Nanobody design against a DUF4926 domain-containing protein

The target was a DUF4926 domain-containing protein from Rhodocyclales.

Target sequence: MKTLEVVATLCDYPEWHIGRSETGTVVEVLDGDHVLVEFAHRTGIAYATVPMPIGELIQLKDTPAAPSEWGDA

Starting nanobody, numbered sequentially along the chain: QVQLVESGGGLVQAGGSLRLSCAASGSTFSSYWMGWYRQAPGKQRDFLAVIYDSGGTVYADSVKGRFTISRDNAKNTAYLQMNSLKVEDTAVYYCAAFDFGGRLQLYWGQGTQVTVSS

This is the structural model for those sequences.
Amino acid sequence: MKTLEVVATLCDYPEWHIGRSETGTVVEVLDGDHVLVEFAHRTGIAYATVPMPIGELIQLKDTPAAPSEWGDA
Amino acid sequence: QVQLVESGGGLVQAGGSLRLSCAASGSTFSSYWMGWYRQAPGKQRDFLAVIYDSGGTVYADSVKGRFTISRDNAKNTAYLQMNSLKVEDTAVYYCAAFDFGGRLQLYWGQGTQVTVSS
Repeated sequence: MKTLEVVATLCDYPEWHIGRSETGTVVEVLDGDHVLVEFAHRTGIAYATVPMPIGELIQLKDTPAAPSEWGDA
Repeated sequence: QVQLVESGGGLVQAGGSLRLSCAASGSTFSSYWMGWYRQAPGKQRDFLAVIYDSGGTVYADSVKGRFTISRDNAKNTAYLQMNSLKVEDTAVYYCAAFDFGGRLQLYWGQGTQVTVSS
């Protein structure tokens, strides 16, 4: 899993207002099986940046060129 | 169950420094990832920094070079050293703990106010 990959959540995270199937962008690859994921609306304003286990995520696309590909979340 | 208590906030002049502490209850602190976030009035809570259980760190670009996250597992405490403070750093600062022992469990502290005056 690489930076700028688009992912979706497999579970709800109510403390972050992140629902199941919420989409985000990997902004950093962390140690082990974890990534830092930024969730943002189509306006570009991030509403959450969360370290997440890769097993909580599904990759939606191969390495996208720009974040605009996930802006409908 | 874990409880997090932040301390060290206060009023500081621009260019100054503060050190925040986050004391955690519980015997599993050494396995958590610890994070710092902040929230200014009318804004969403922003990510600042995370420190892994191994000691590795990641910072938001806005604070790289000025803020340092650290941990002391013997004291069950995470720290945020904040240097070269600016008025725009004024916010409530929150400690977070990430327990990856199954599905992600997320714990928050109560927050501590940091006010930077010019």

Every structure described here, and every gain or loss in binding, was computed rather than measured.

Trial 1. The change was Trp33Ser + Tyr52Arg, and the predicted verdict was destabilizing for binding. The binder's Trp33, in CDR1, had rested against target Leu30, His34 and Pro51, and its Tyr52, in CDR2, against target Leu30 and Asp31. The variant had no reliable pose, so its contacts were unknown. Losing two rings from one patch probably hurt.

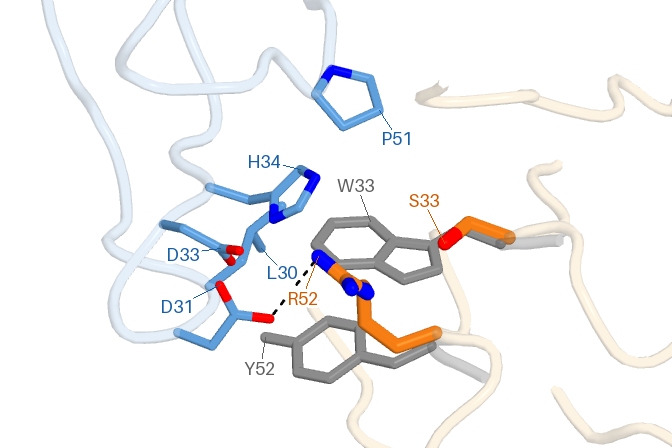
Trp33Ser + Tyr52Arg near target Leu30, Asp31, His34 and Pro51, with old side chains gray, new ones orange and target residues blue. Dashes in these pictures mark polar contacts in a single prediction; the discussion ignores those that don't recur across predictions.

Trial 2. Owing to Phe98Tyr + Phe100His + Leu104Ser, the modelled complex weakened. These CDR3 residues had surrounded the target's Pro51 to Pro53 stretch, with binder Phe100 also reaching target His34, and binder Leu104 reaching target Tyr13. No dependable pose emerged. All three replacements were more polar, which may have suited this greasy surface poorly.

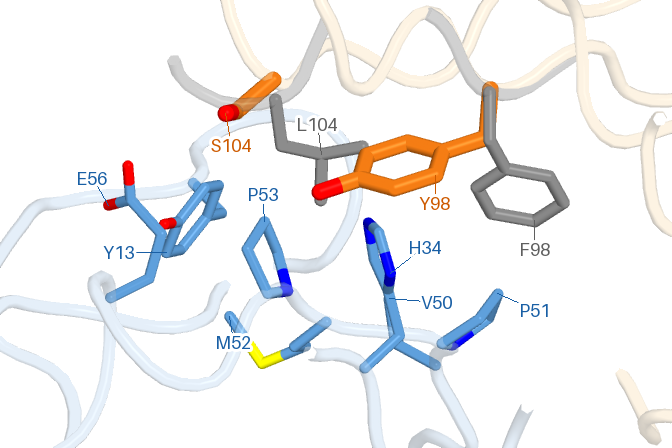
Leu104Ser and Phe98Tyr, overlaid on the earlier pose, near target Tyr13, Pro51 and Pro53.

Trial 3. Variant Phe98Leu + Arg103Glu + Leu104Ile was predicted to be a poorer binder. The original side chains had touched target Pro51, Cys11, and Tyr13 with Pro53, respectively. The variant's placement was uncertain, so I could not separate the charge reversal from the two changes in hydrophobic shape.

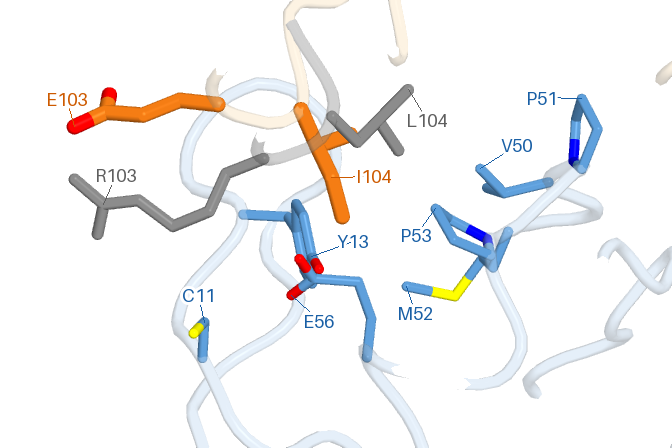
Leu104Ile and Arg103Glu, overlaid on the earlier pose, near target Cys11, Tyr13 and Pro53.

Trial 4. For Trp33Met + Ser54His, the computed verdict was destabilizing. The binder gave up its indole against target Leu30, His34 and Pro51, along with the serine that had hydrogen-bonded to target Asp31. No trustworthy pose resulted. Methionine is hydrophobic, but may have been a poor substitute for a broad, rigid ring.

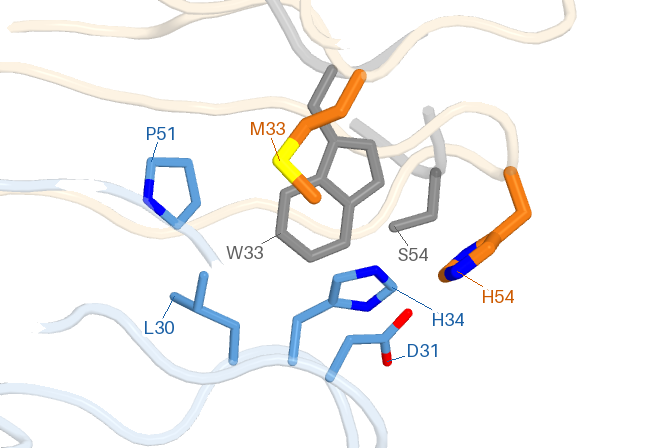
Trp33Met + Ser54His beside target Leu30, Asp31, His34 and Pro51.

Trial 5. With Ser54Gly + Phe100Trp, the predicted complex weakened. Glycine removed the hydroxyl that had bonded to target Asp31, while tryptophan enlarged a ring already lying against target His34, Pro51, Met52 and Pro53. The pose was unresolved, and either the missing bond or crowding could have been responsible.

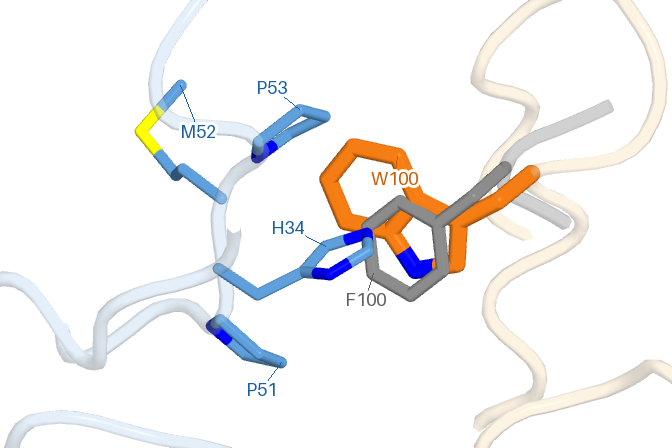
Phe100Trp, overlaid on the earlier pose, beside target His34, Pro51, Met52 and Pro53.

Trial 6. Variant Tyr32Leu + Leu106Thr behaved as a greatly improved binder in the model and became the running best. In CDR3, binder Leu106 had simply leaned on target Trp16. Threonine touched both Glu15 and Trp16 of the target, hydrogen-bonding to Trp16 and making a backbone hydrogen bond with Glu15. Binder Trp33 also gained contact with target Asp31. Binder position 32 had no steady contact before or after, so threonine seemed the likelier contributor, though it was not tested alone.

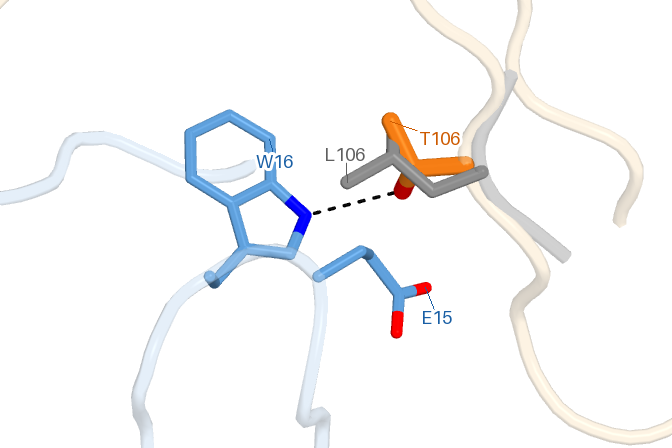
Leu106Thr beside target Glu15 and Trp16.

Trial 7. The change was Tyr52Leu + Thr106Val, and it was predicted to destabilize binding. Binder Leu52 still touched target Leu30 but lost the tyrosine's hydrogen bond to that residue's backbone. Valine, shaped like threonine without the hydroxyl, kept only the packing against target Trp16. Both swaps preserved nonpolar contact while shedding hydrogen bonds, a plausible reason for the decline.

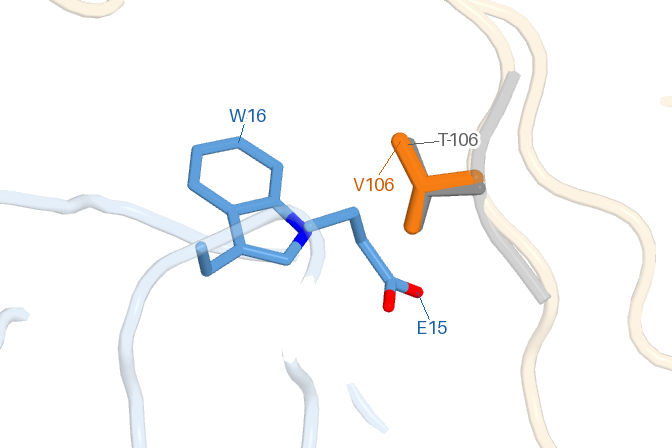
Thr106Val beside target Glu15 and Trp16.

Trial 8. Owing to Tyr52Phe + Phe100Leu + Thr106Ala, the modelled complex weakened sharply. The binder lost hydroxyls at the two positions that had bonded to target Leu30 and Trp16, plus the ring lying on target His34, Pro51 and Pro53. No credible pose remained, perhaps because three parts of the interface were disturbed at once.

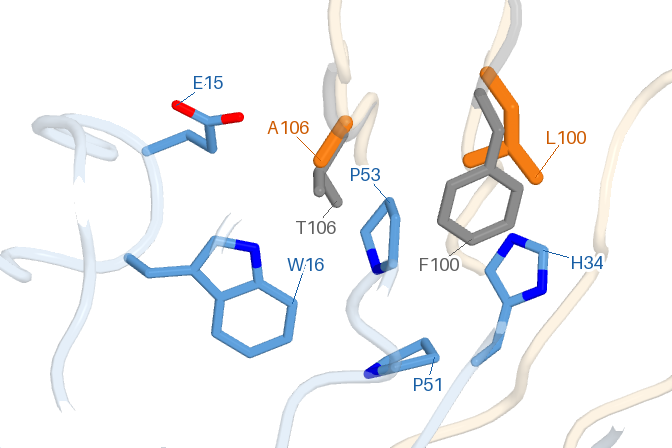
Phe100Leu and Thr106Ala, overlaid on the earlier pose, near target Glu15, Trp16, His34, Pro51 and Pro53.

Trial 9. Variant Phe100Glu + Arg103Asn + Leu104Arg was predicted to be a severely compromised binder. The old residues had covered target His34, Pro51, Pro53, Cys11 and Tyr13, and binder Leu104 had made a backbone hydrogen bond with target Glu56. The variant could not be placed with confidence. Putting two charges where hydrophobic side chains had packed was probably costly.

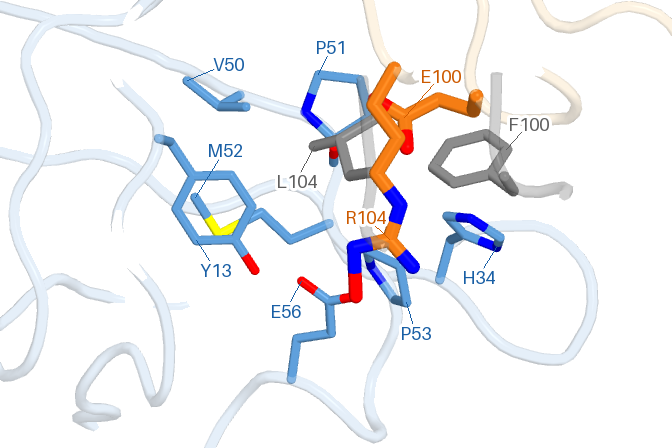
Leu104Arg and Phe100Glu near target Tyr13, His34, Pro51, Pro53 and Glu56.

Trial 10. For Gln105Arg, the predicted verdict was stabilizing, and this became the running best. The CDR3 glutamine had only grazed target Glu15, whereas the longer, positive arginine formed a salt bridge with it. Binder Trp108 gained a hydrogen bond to that glutamate's backbone, while binder Thr106 lost its backbone bond to the same residue. This single swap earned the credit, most likely through charge pairing.

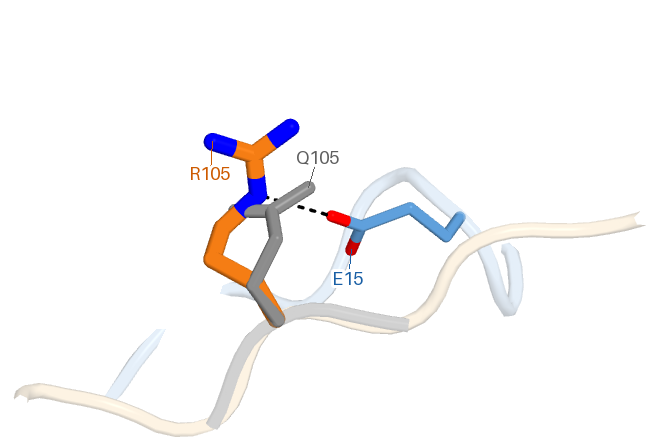
Gln105Arg beside target Glu15.

Trial 11. With Leu104Gln, the computed complex weakened. The binder's leucine had nestled against target Tyr13 and Met52 and made a backbone hydrogen bond with target Glu56. Glutamine touched target Glu15 instead, and binder Arg105 moved its salt bridge from target Glu15 to Glu56. That exchange suggested that the leucine had helped hold the loop in position.

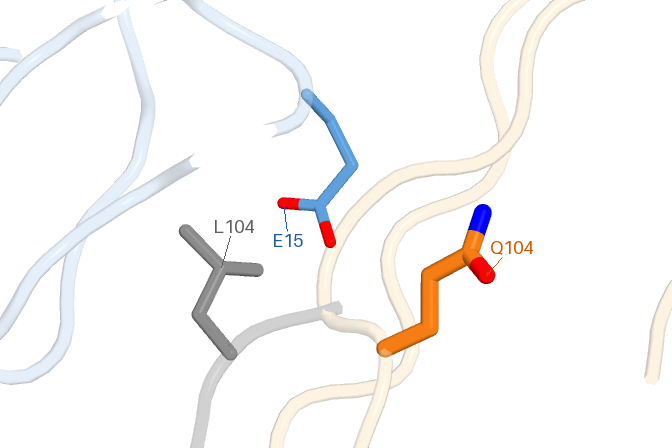
Leu104Gln near target Glu15, with the old binder overlaid on the new pose.

Trial 12. Variant Tyr52Lys + Asp53Ser + Val58Tyr behaved as an improved binder in the model and became the running best. In CDR2, Tyr58 kept the valine's contacts with target Glu28 and Leu30 and extended to target Leu36. Binder Lys52 traded packing on target Leu30 and Asp31 for a hydrogen bond to the Leu30 backbone, and binder Thr106 regained its backbone bond with target Glu15. Binder position 53 made no steady contact either way. Wider packing and a more positive loop facing an acidic patch could both have helped, but no swap was isolated.

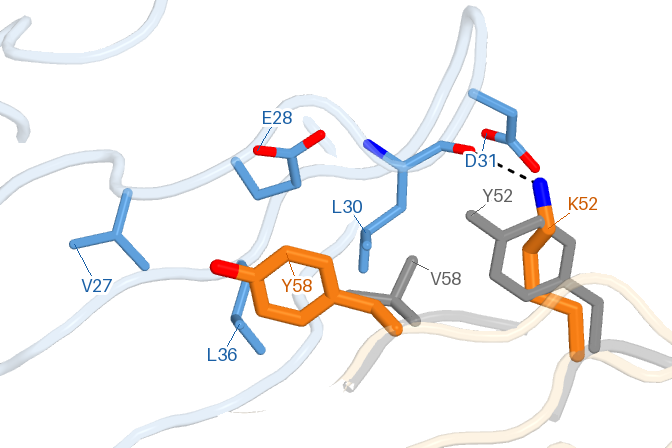
Val58Tyr and Tyr52Lys near target Glu28, Leu30, Asp31 and Leu36.

Trial 13. The change was Phe98Met + Phe100His + Thr106Trp, and the predicted verdict was strongly destabilizing. Binder Phe98 had spanned target Trp16 and Pro51, and binder Phe100 had covered target His34, Pro51 and Pro53. No reliable pose was found. Besides the loss of those phenyl rings, a bulky indole may not have fitted the threonine's place beside target Glu15 and Trp16.

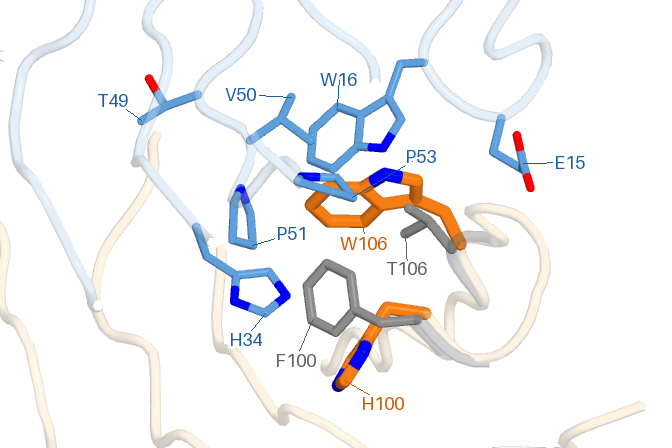
Thr106Trp and Phe100His, overlaid on the earlier pose, near target Glu15, Trp16, His34, Pro51 and Pro53.

Trial 14. Owing to Thr106Asn, the modelled complex weakened. Asparagine still touched target Glu15 and Trp16 and hydrogen-bonded to Trp16, but the backbone bond with Glu15 disappeared, while binder Phe100 picked up target Met52. That same bond had been lost during the gain in trial 10, so it was hardly a complete explanation. Threonine's compact, branched shape may have mattered alongside its polarity.

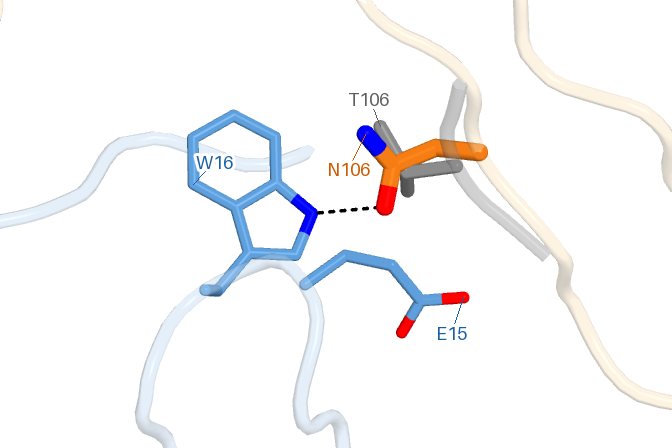
Thr106Asn beside target Glu15 and Trp16.

Trial 15. Variant Trp33Asp + Tyr58Val + Thr106Gln was predicted to be a far poorer binder. It shortened the side chain that had reached target Leu36, lengthened the one bonded to target Trp16, and replaced the indole touching target Leu30, Asp31, His34 and Pro51 with an acid. Its pose was uncertain. Repulsion from target Asp31 may have compounded the lost packing.

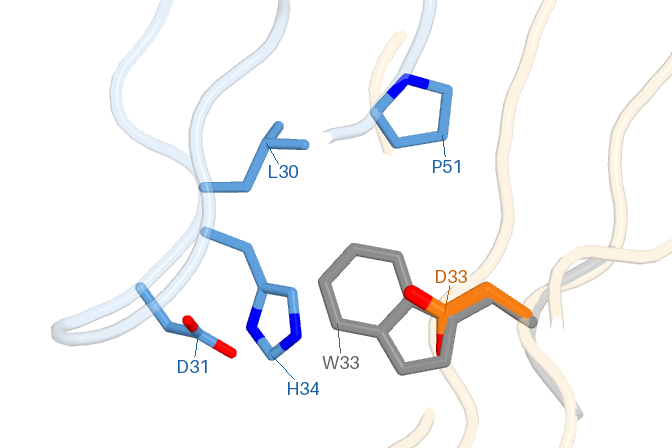
Trp33Asp, overlaid on the earlier pose, beside target Leu30, Asp31, His34 and Pro51.

Trial 16. For Tyr58His + Thr106Leu, the computed verdict was destabilizing. The smaller histidine kept target Glu28 and Leu30 but fell short of Leu36. Leucine lay against target Tyr13 and Trp16 without either of the threonine's hydrogen bonds. Elsewhere, binder Ala96 gained target Trp16 and binder Phe100 gained target Met52, while binder Trp33 lost target Asp31. The added nonpolar contacts apparently did not repay the losses.

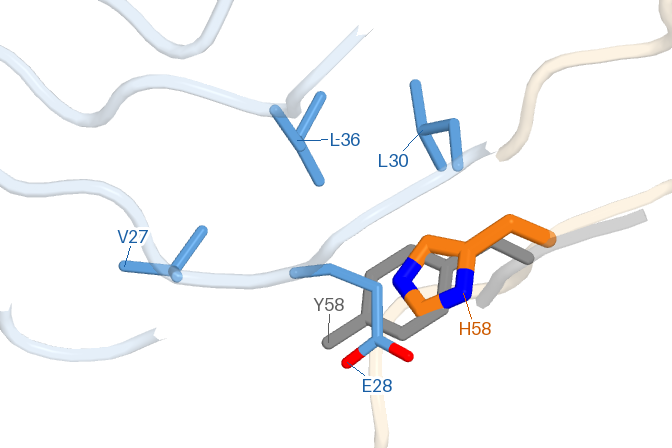
Tyr58His beside target Val27, Glu28, Leu30 and Leu36.

Trial 17. With Phe100Leu alone, the predicted complex weakened. Leucine retained target His34 and Pro53 but no longer reached Pro51, and binder Trp33 lost contact with target Asp31. Hydrophobicity by itself seemed insufficient here. Flat aromatic rings stack well against prolines, and phenylalanine had spanned two of them.

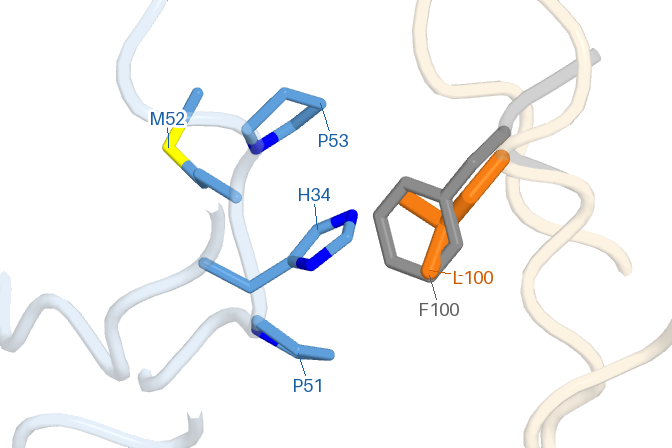
Phe100Leu beside target His34, Pro51, Met52 and Pro53.

Trial 18. Variant Tyr58Lys + Phe98Asn + Leu104Phe behaved as a compromised binder in the model. Binder Lys58 formed a salt bridge with target Glu28 but lost target Leu36, and binder Asn98 kept target Pro51 but lost target Trp16. Binder Phe104 added packing on target Val50 and Glu56 while dropping the backbone bond with Glu56. Binder Trp33 and Arg103 also parted from target Pro51 and Cys11, respectively. The new salt bridge and larger ring did not appear to offset these scattered losses.

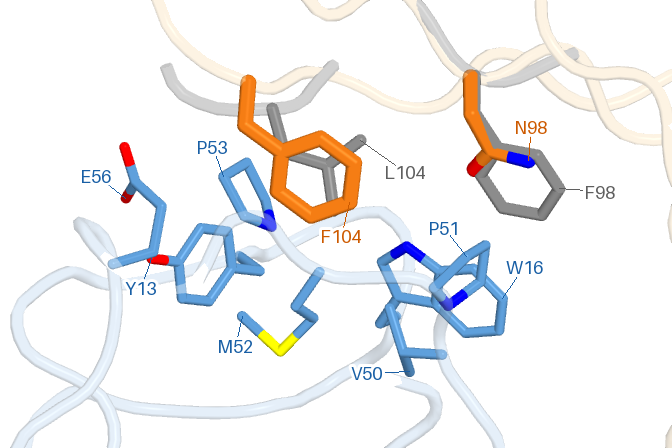
Leu104Phe and Phe98Asn near target Tyr13, Trp16, Val50, Pro51, Met52 and Glu56.

Trial 19. The change was Phe100Asp, and the predicted verdict was strongly destabilizing. The packing on target His34, Pro51 and Pro53 vanished, and the new carboxylate sat close to the like-charged target Asp31. The disturbance spread: binder Tyr58 shifted from target Leu30 to Val27, binder Gln44 lost its hydrogen bond to target His41, and binder Thr106 lost its backbone bond with target Glu15. Lost packing together with repulsion probably explained why this cost more than leucine had.

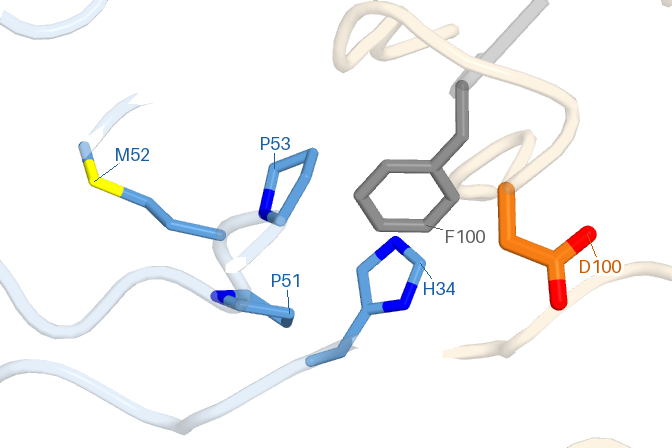
Phe100Asp near target His34, Pro51, Met52 and Pro53.

The best design overall came from trial 12 and carried Tyr32Leu + Tyr52Lys + Asp53Ser + Val58Tyr + Gln105Arg + Leu106Thr. It was predicted to bind far better than the starting nanobody, with a confidently modelled interface.

Final sequence: QVQLVESGGGLVQAGGSLRLSCAASGSTFSSLWMGWYRQAPGKQRDFLAVIKSSGGTYYADSVKGRFTISRDNAKNTAYLQMNSLKVEDTAVYYCAAFDFGGRLRTYWGQGTQVTVSS

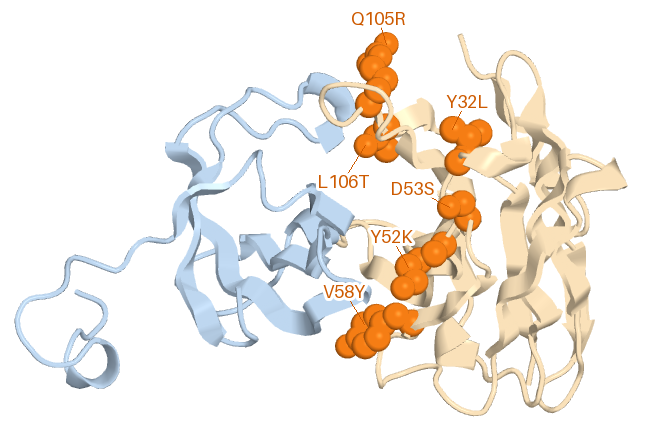
The whole final complex, with the target pale blue, the binder pale orange and side chains that differ from the start as orange spheres.

So what did this target want? The predictions favored aromatic cover over its His34, Pro51 and Pro53, supplied by binder Trp33, Phe98 and Phe100. The evidence was clearest for Phe100, where two single swaps each fared worse. They also favored leucine at binder position 104, against target Tyr13 and Met52. Around target Glu15 and Trp16, the preference was for a positive arginine at binder position 105 and a small, hydrogen-bonding threonine at 106.

Near target Glu28, Leu30 and Leu36, the predictions favored a far-reaching tyrosine at binder position 58 and a lysine bonding to the target backbone at 52, although these arrived together with Ser53. The binder's framework contributed too, with Tyr37 and Trp108 on target Trp16, Phe47 on target Leu36 and Thr49, and Gln44 on target His41 and Tyr47, but none of those residues was varied.

The predictions argued against acids near target Asp31, against shrinking the binder's central rings or making its hydrophobic contacts polar, and against giving up the hydrogen bonds at binder position 106 for nonpolar packing alone.